Student: The target is a thioesterase domain-containing protein from the Bacteroidota/Chlorobiota group.

Target sequence: MTDLLITKDFKHKFSVTVRFHEVDMLGVCYNAVYINFFETARLEYIKAAGLMPEKGIFSDGNIFFIVRNEINYRGYAFHDDILDVYSKISYIKNSSFGYDHLIVNQKSGKVIVDGKVVIVHVDSKTRKSKRLSENFIENIKKFEPSVKILRE

Starting binder sequence: SNLTPRAERALEQIQGVRKRAQKVIQKVRRGQMTSQTARDTLNRLKQVIDYFEDEYEESVDDNSEKVLTDALKAIRKTYRDMRAAIEKQFG

The predicted pose of the binder on its target:
Amino acid sequence: MTDLLITKDFKHKFSVTVRFHEVDMLGVCYNAVYINFFETARLEYIKAAGLMPEKGIFSDGNIFFIVRNEINYRGYAFHDDILDVYSKISYIKNSSFGYDHLIVNQKSGKVIVDGKVVIVHVDSKTRKSKRLSENFIENIKKFEPSVKILRE
Amino acid sequence: SNLTPRAERALEQIQGVRKRAQKVIQKVRRGQMTSQTARDTLNRLKQVIDYFEDEYEESVDDNSEKVLTDALKAIRKTYRDMRAAIEKQFG
Repeated sequence: MTDLLITKDFKHKFSVTVRFHEVDMLGVCYNAVYINFFETARLEYIKAAGLMPEKGIFSDGNIFFIVRNEINYRGYAFHDDILDVYSKISYIKNSSFGYDHLIVNQKSGKVIVDGKVVIVHVDSKTRKSKRLSENFIENIKKFEPSVKILRE
Repeated sequence: SNLTPRAERALEQIQGVRKRAQKVIQKVRRGQMTSQTARDTLNRLKQVIDYFEDEYEESVDDNSEKVLTDALKAIRKTYRDMRAAIEKQFG
């Protein structure tokens, strides 16, 4: 029994190049930078899923907080490496949902990072958790047919 | 015989890291680095060397063996040189 994530299970990919300010003195990508790559990839994912608000990510009174990052560092990236960041929403609950992420180094073809991220939908005014809209769920189900719906 | 593309990339990466590590050694010797930064860099270098050694074991081919073995020996020596420079500079 394995919970390994593999690239064939992902439809969305976003590519980044490791920049000079993202590496340490040895030219090795800082571990913390991968979280930023995940975040950028999630923004592109939401755009591709048709869920970006017309006036920008925060314009509609909805806030999405990251409440948990799990990340496993399996390899390394170096300055000028091209990295493919895979993203999918794997499950949806009443007010929260989870992403799975992989990062593949194009030179090696290997998964160098995998991650799981939990996001909570919050009302900007009350600052309390807010039920995800049926529009959100419908768009994610269309974009990710295998998503697990864990809400009532 | 020629190196495979995978072995050639590995060699390039090892040599690149080693070259940068040699510059760090010079900064340590010149007193241009805090103890914390120097020790963090040394720890990072060990982790990266261990990764290269694991990748070499998985990607062995006859034509590449000597070149990669020599590169790994050289970067391990650079690690020891950095450790020694840090110990001399900071105790």

Tutor: Every structure and every change in binding discussed here comes from prediction, not measurement.

Student: What does M33→L do to the starting binder?

Tutor: The binder's M33 sits in a loop and rests against the target's M25. Predicted binding is stronger with leucine, so the substitution is kept. L33 still meets that methionine, and the binder's R20 gains a hydrogen bond to target H79. The less flexible leucine may hold the same nonpolar contact more steadily.

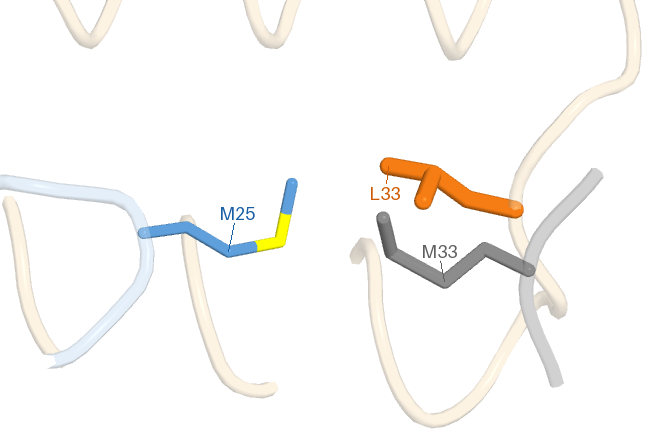
M33→L beside target M25, with the old side chain in gray, the new one in orange and target residues in blue. Throughout, dashed lines are the polar contacts of just the one model drawn; some don't hold up in repeat predictions, and the text doesn't count them.

Student: What about F52→R, in helix 2?

Tutor: The binder's F52 lies against target F78. This candidate is a far poorer predicted binder than the best design so far. It has no reliable placement on the target, so its contacts cannot be read. A charged side chain is probably ill suited to covering that aromatic ring.

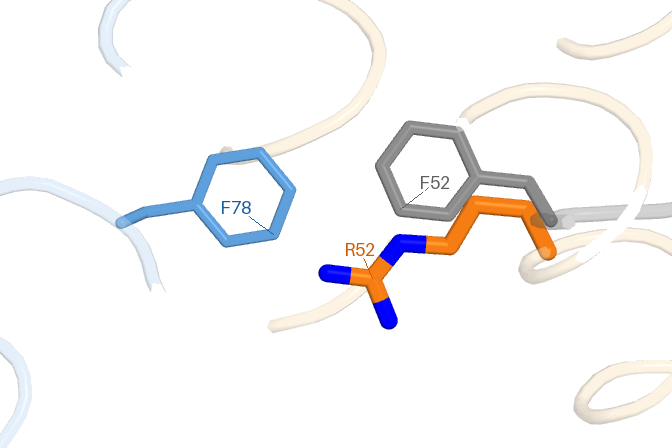
F52→R, shown with target F78.

Student: How does R6→I fare, in helix 1?

Tutor: The binder's R6 is near target K110, another positive charge. Predicted binding is essentially unchanged, and arginine stays. Isoleucine only grazes that lysine, which loses a salt bridge with the binder's E58. Any relief from repulsion may be offset by that loss.

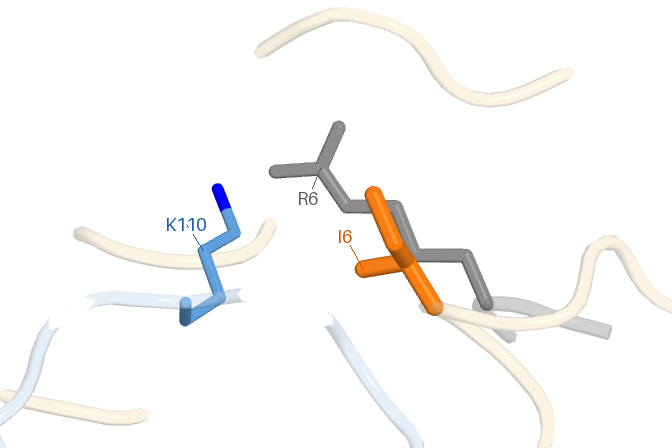
R6→I, shown with target K110.

Student: And L33→Y/T41→M together?

Tutor: The binder's loop residue L33 touches target M25, while T41 in helix 2 touches target L26. The pair is predicted to impair binding severely. Both new side chains contact target M25, but the binder's V24 and K27 no longer do. The added bulk may crowd helix 1 away from it, though neither substitution can be blamed alone.

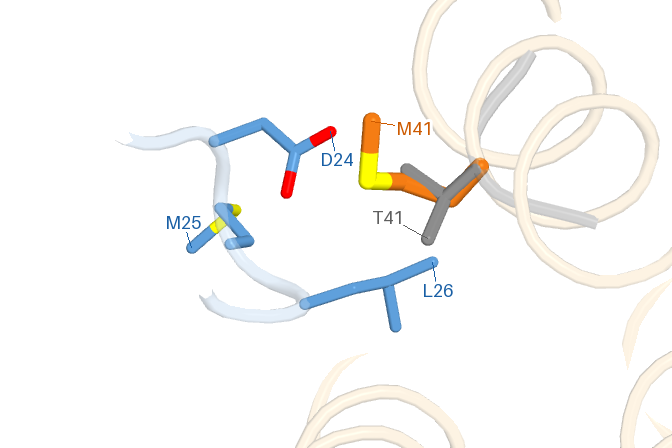
T41→M, shown with target D24, M25 and L26.

Student: What happens with F52→Q?

Tutor: This again replaces the binder's ring next to target F78. Predicted binding is weaker, so phenylalanine remains. Glutamine makes no consistent contact with the target, suggesting that a polar side chain is a poor partner for this spot even without a charge.

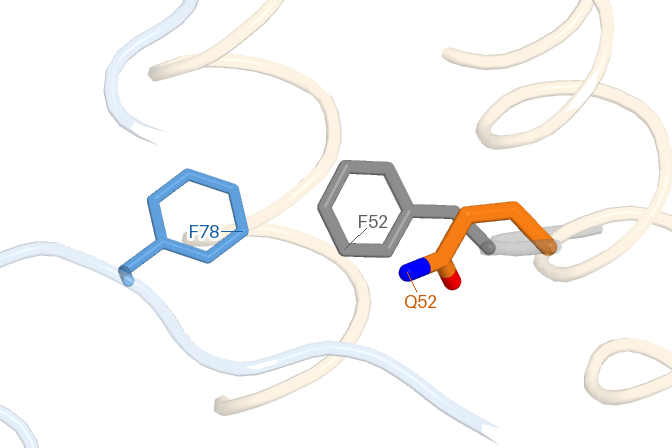
F52→Q, shown with target F78.

Student: What does Q13→H/R44→K do?

Tutor: In the binder's helix 1, Q13 leans on target F78. In helix 2, R44 forms a salt bridge with target D24, touches L26 and hydrogen-bonds to the backbone of C29. The candidate is a better predicted binder, and both substitutions are carried forward.

H13 stays on target F78 and adds a hydrogen bond to D81. K44 keeps the salt bridge and lies along target L26, V28 and Y76, without the backbone bond. The binder's K27 loses contact with target M25. The new hydrogen bond or the packing of lysine's carbon chain could explain the gain, but their effects cannot be separated.

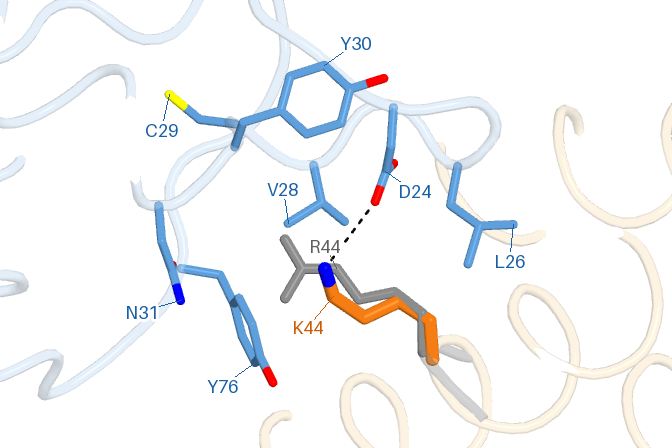
R44→K, with target residues including D24, L26, V28, C29 and Y76.

Student: And F52→V on that design?

Tutor: The binder's F52 still sits against target F78. With valine, predicted binding is about the same, and the substitution is not kept. V52 only brushes the target's ring. Elsewhere, binder R6 gains a hydrogen bond to the backbone of target S108, and binder V48 leaves target Y76. Set beside arginine and glutamine, this suggests that nonpolar character matters more here than an aromatic ring.

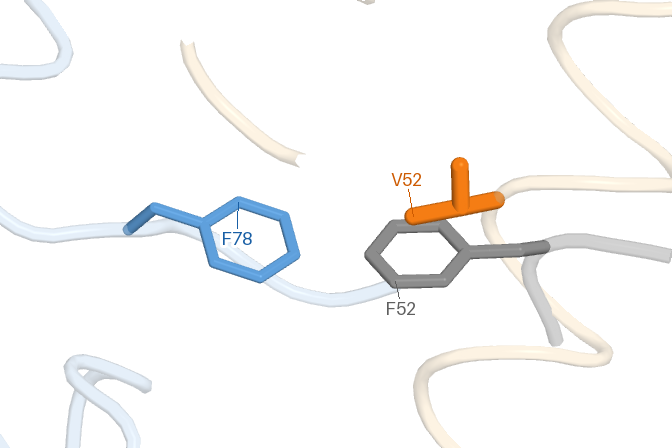
F52→V, shown with target F78.

Student: How about T41→M/K44→V, both in helix 2?

Tutor: The binder's T41 touches target M25 and L26, and its K44 pairs with target D24 while touching L26, V28 and Y76. Predicted binding hardly moves, so the best design so far stands. M41 spreads over target D24, M25 and L26, while V44 retains only L26. Target K107 gains a backbone hydrogen bond from binder R9, a salt bridge with E12 and contact with H13. These additions may compensate for the lost salt bridge.

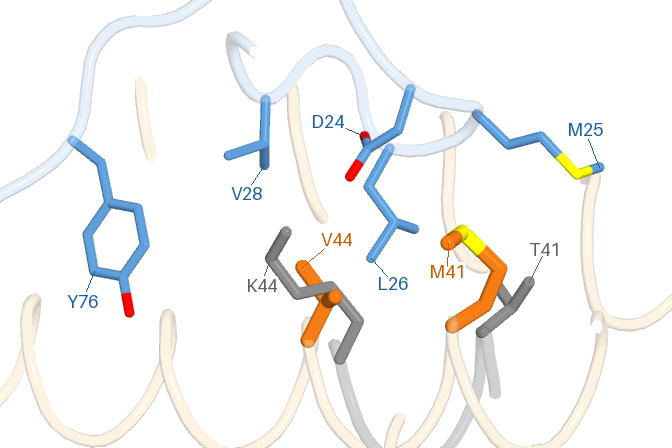
T41→M/K44→V, shown with target D24, M25, L26, V28 and Y76.

Student: What does R20→K do in helix 1?

Tutor: The binder's R20 lies over target L26 and G27 and hydrogen-bonds to H79. Predicted binding is effectively unchanged, and arginine is retained. Lysine preserves the packing without the hydrogen bond, so that bond seems to contribute little.

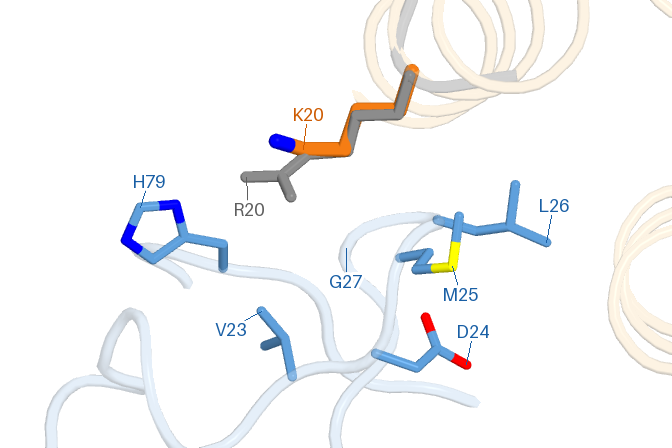
R20→K, with target residues including L26, G27 and H79.

Student: And the charge reversal E55→R?

Tutor: E55, in the binder's helix 2, forms a salt bridge with target K110. The candidate is about as good a predicted binder as the best design so far, which stays in place. Arginine loses the bridge and scarcely reaches the lysine. Water may screen this charge pair enough to make it dispensable.

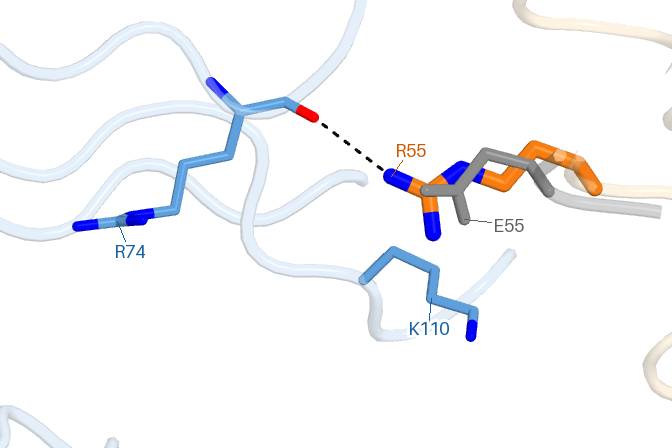
E55→R, shown with target R74 and K110.

Student: What comes of A21→W/Y51→Q?

Tutor: A21, in the binder's helix 1, has only a glancing contact with target L26, and Y51, in helix 2, covers target G75 and Y76. The pair is predicted to destabilize the complex greatly. No dependable bound arrangement emerges. Tryptophan may not fit, or glutamine may fail to replace tyrosine's broad surface, and this candidate cannot tell those explanations apart.

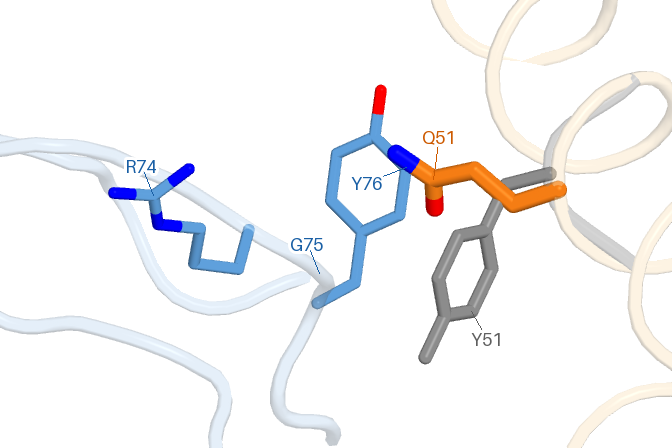
Y51→Q with target R74, G75 and Y76, the variant overlaid on the earlier design's pose.

Student: What about T37→M?

Tutor: T37, in the binder's helix 2, just skims target M25. There is no clear change in predicted binding, and threonine stays. The longer methionine makes no closer contact, so this position probably lies at the margin of the interface.

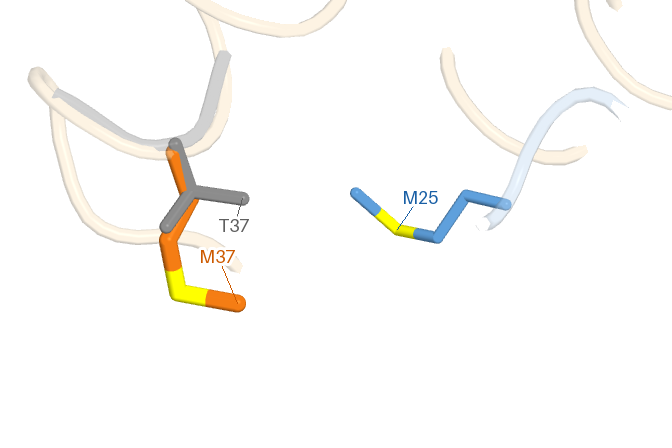
T37→M, shown with target M25.

Student: How does V17→K turn out?

Tutor: V17, in the binder's helix 1, presses against target F78. Predicted binding is much weaker, and the candidate cannot be placed on the target with confidence. Lysine likely brings too much length and an unpaired charge into a nonpolar contact.

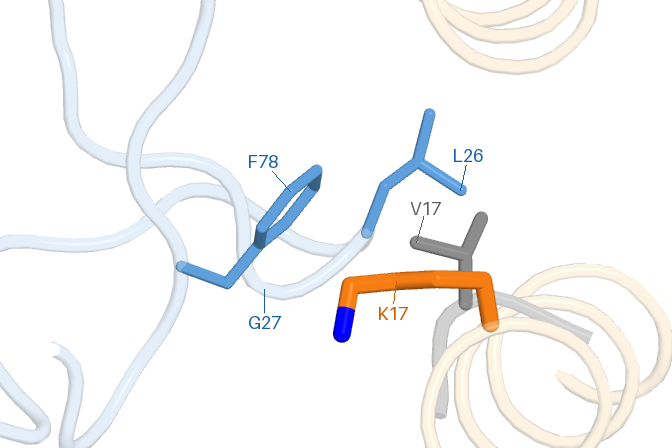
V17→K, shown with target L26, G27 and F78.

Student: And R6→D?

Tutor: The binder's R6 is still close to the like charge of target K110. Predicted binding stays about level, so aspartate is not adopted. It makes only faint contact with target K107 and S108 and forms no salt bridge. Since positive, nonpolar and negative side chains fare alike, charge seems unimportant at this position.

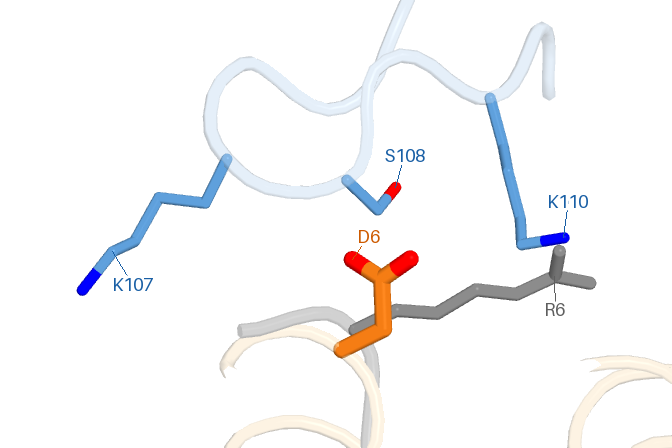
R6→D, shown with target K107, S108 and K110.

Student: What does V24→I do?

Tutor: V24, in the binder's helix 1, rests on target M25. The substitution leaves predicted binding much as it is and is not carried forward. Isoleucine reaches target L26 as well as M25, and binder V17 also picks up target L26. The contacts do not explain why the extra packing brings no benefit.

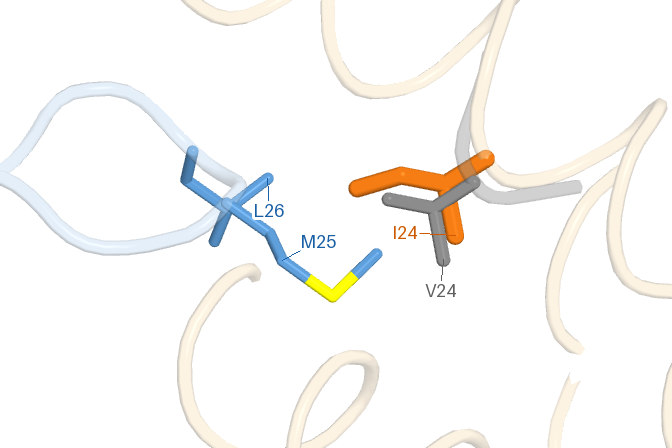
V24→I, shown with target M25 and L26.

Student: How about H13→F?

Tutor: The binder's H13 touches target F78 and hydrogen-bonds to D81. Predicted binding is reduced, so histidine remains. Phenylalanine contacts target V28, Y76, A77 and F78 but cannot make the hydrogen bond. Meanwhile, binder V48 and F52 lose target F78, and binder R20 loses target G27. The larger ring seems to gain its contacts at its neighbors' expense.

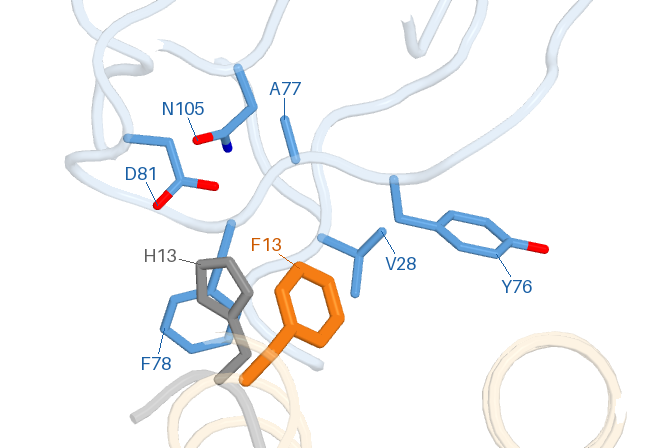
H13→F, with target residues including V28, Y76, A77, F78 and D81.

Student: And R9→V?

Tutor: R9, in the binder's helix 1, lies against target K107. Predicted binding is greatly improved, making this the best design so far. Valine contacts target K107 and S108. That lysine also gains contact with binder E8 and a salt bridge with binder E12. The binder's H13 now packs against target D81, while its K44 leaves target Y76. Replacing a long, positive side chain with a compact, neutral one plausibly lets the target's lysine settle beside the glutamates.

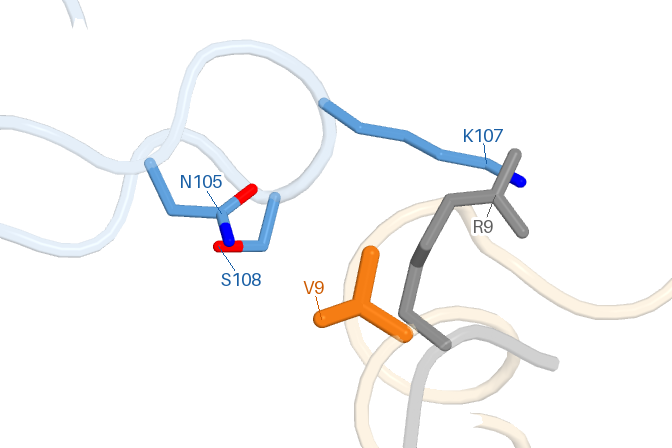
R9→V, shown with target N105, K107 and S108.

Student: Which design is best overall?

Tutor: The one carrying R9→V/Q13→H/M33→L/R44→K. It is a far better predicted binder than the start, and its interface is modelled with confidence.

Final binder sequence: SNLTPRAEVALEHIQGVRKRAQKVIQKVRRGQLTSQTARDTLNKLKQVIDYFEDEYEESVDDNSEKVLTDALKAIRKTYRDMRAAIEKQFG

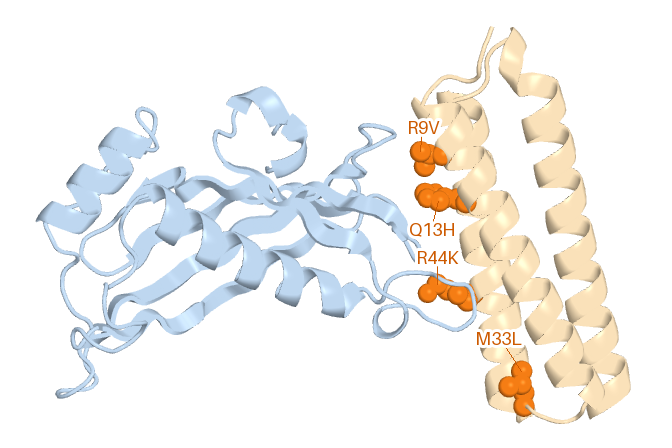
The whole final complex, with the target in pale blue, the binder in pale orange and side chains that differ from the start as orange spheres.

Student: So what does this target want from a binder?

Tutor: The predictions favor nonpolar cover for two target loops. On one, binder V17, V48 and F52 gather around target F78, with binder Y51 over target G75 and Y76. Position 52 tolerates valine. On the other, binder V24 and L33 meet target M25, while binder R20, T41, K44 and L45 surround target L26.

Beside these patches, they favor a small nonpolar residue at binder position 9, with E8 and E12 pairing with target K107. Histidine at 13, able to hydrogen-bond to target D81, is preferred to phenylalanine. Lysine at 44 pairs with target D24, although valine is tolerated alongside methionine at 41. The substitutions at binder positions 6, 20, 24, 37 and 55 make little predicted difference.

The predictions argue against polar or charged side chains at 52 and lysine at 17. They also disfavor enlarging 33 and 41 together, and combining tryptophan at 21 with the loss of tyrosine at 51.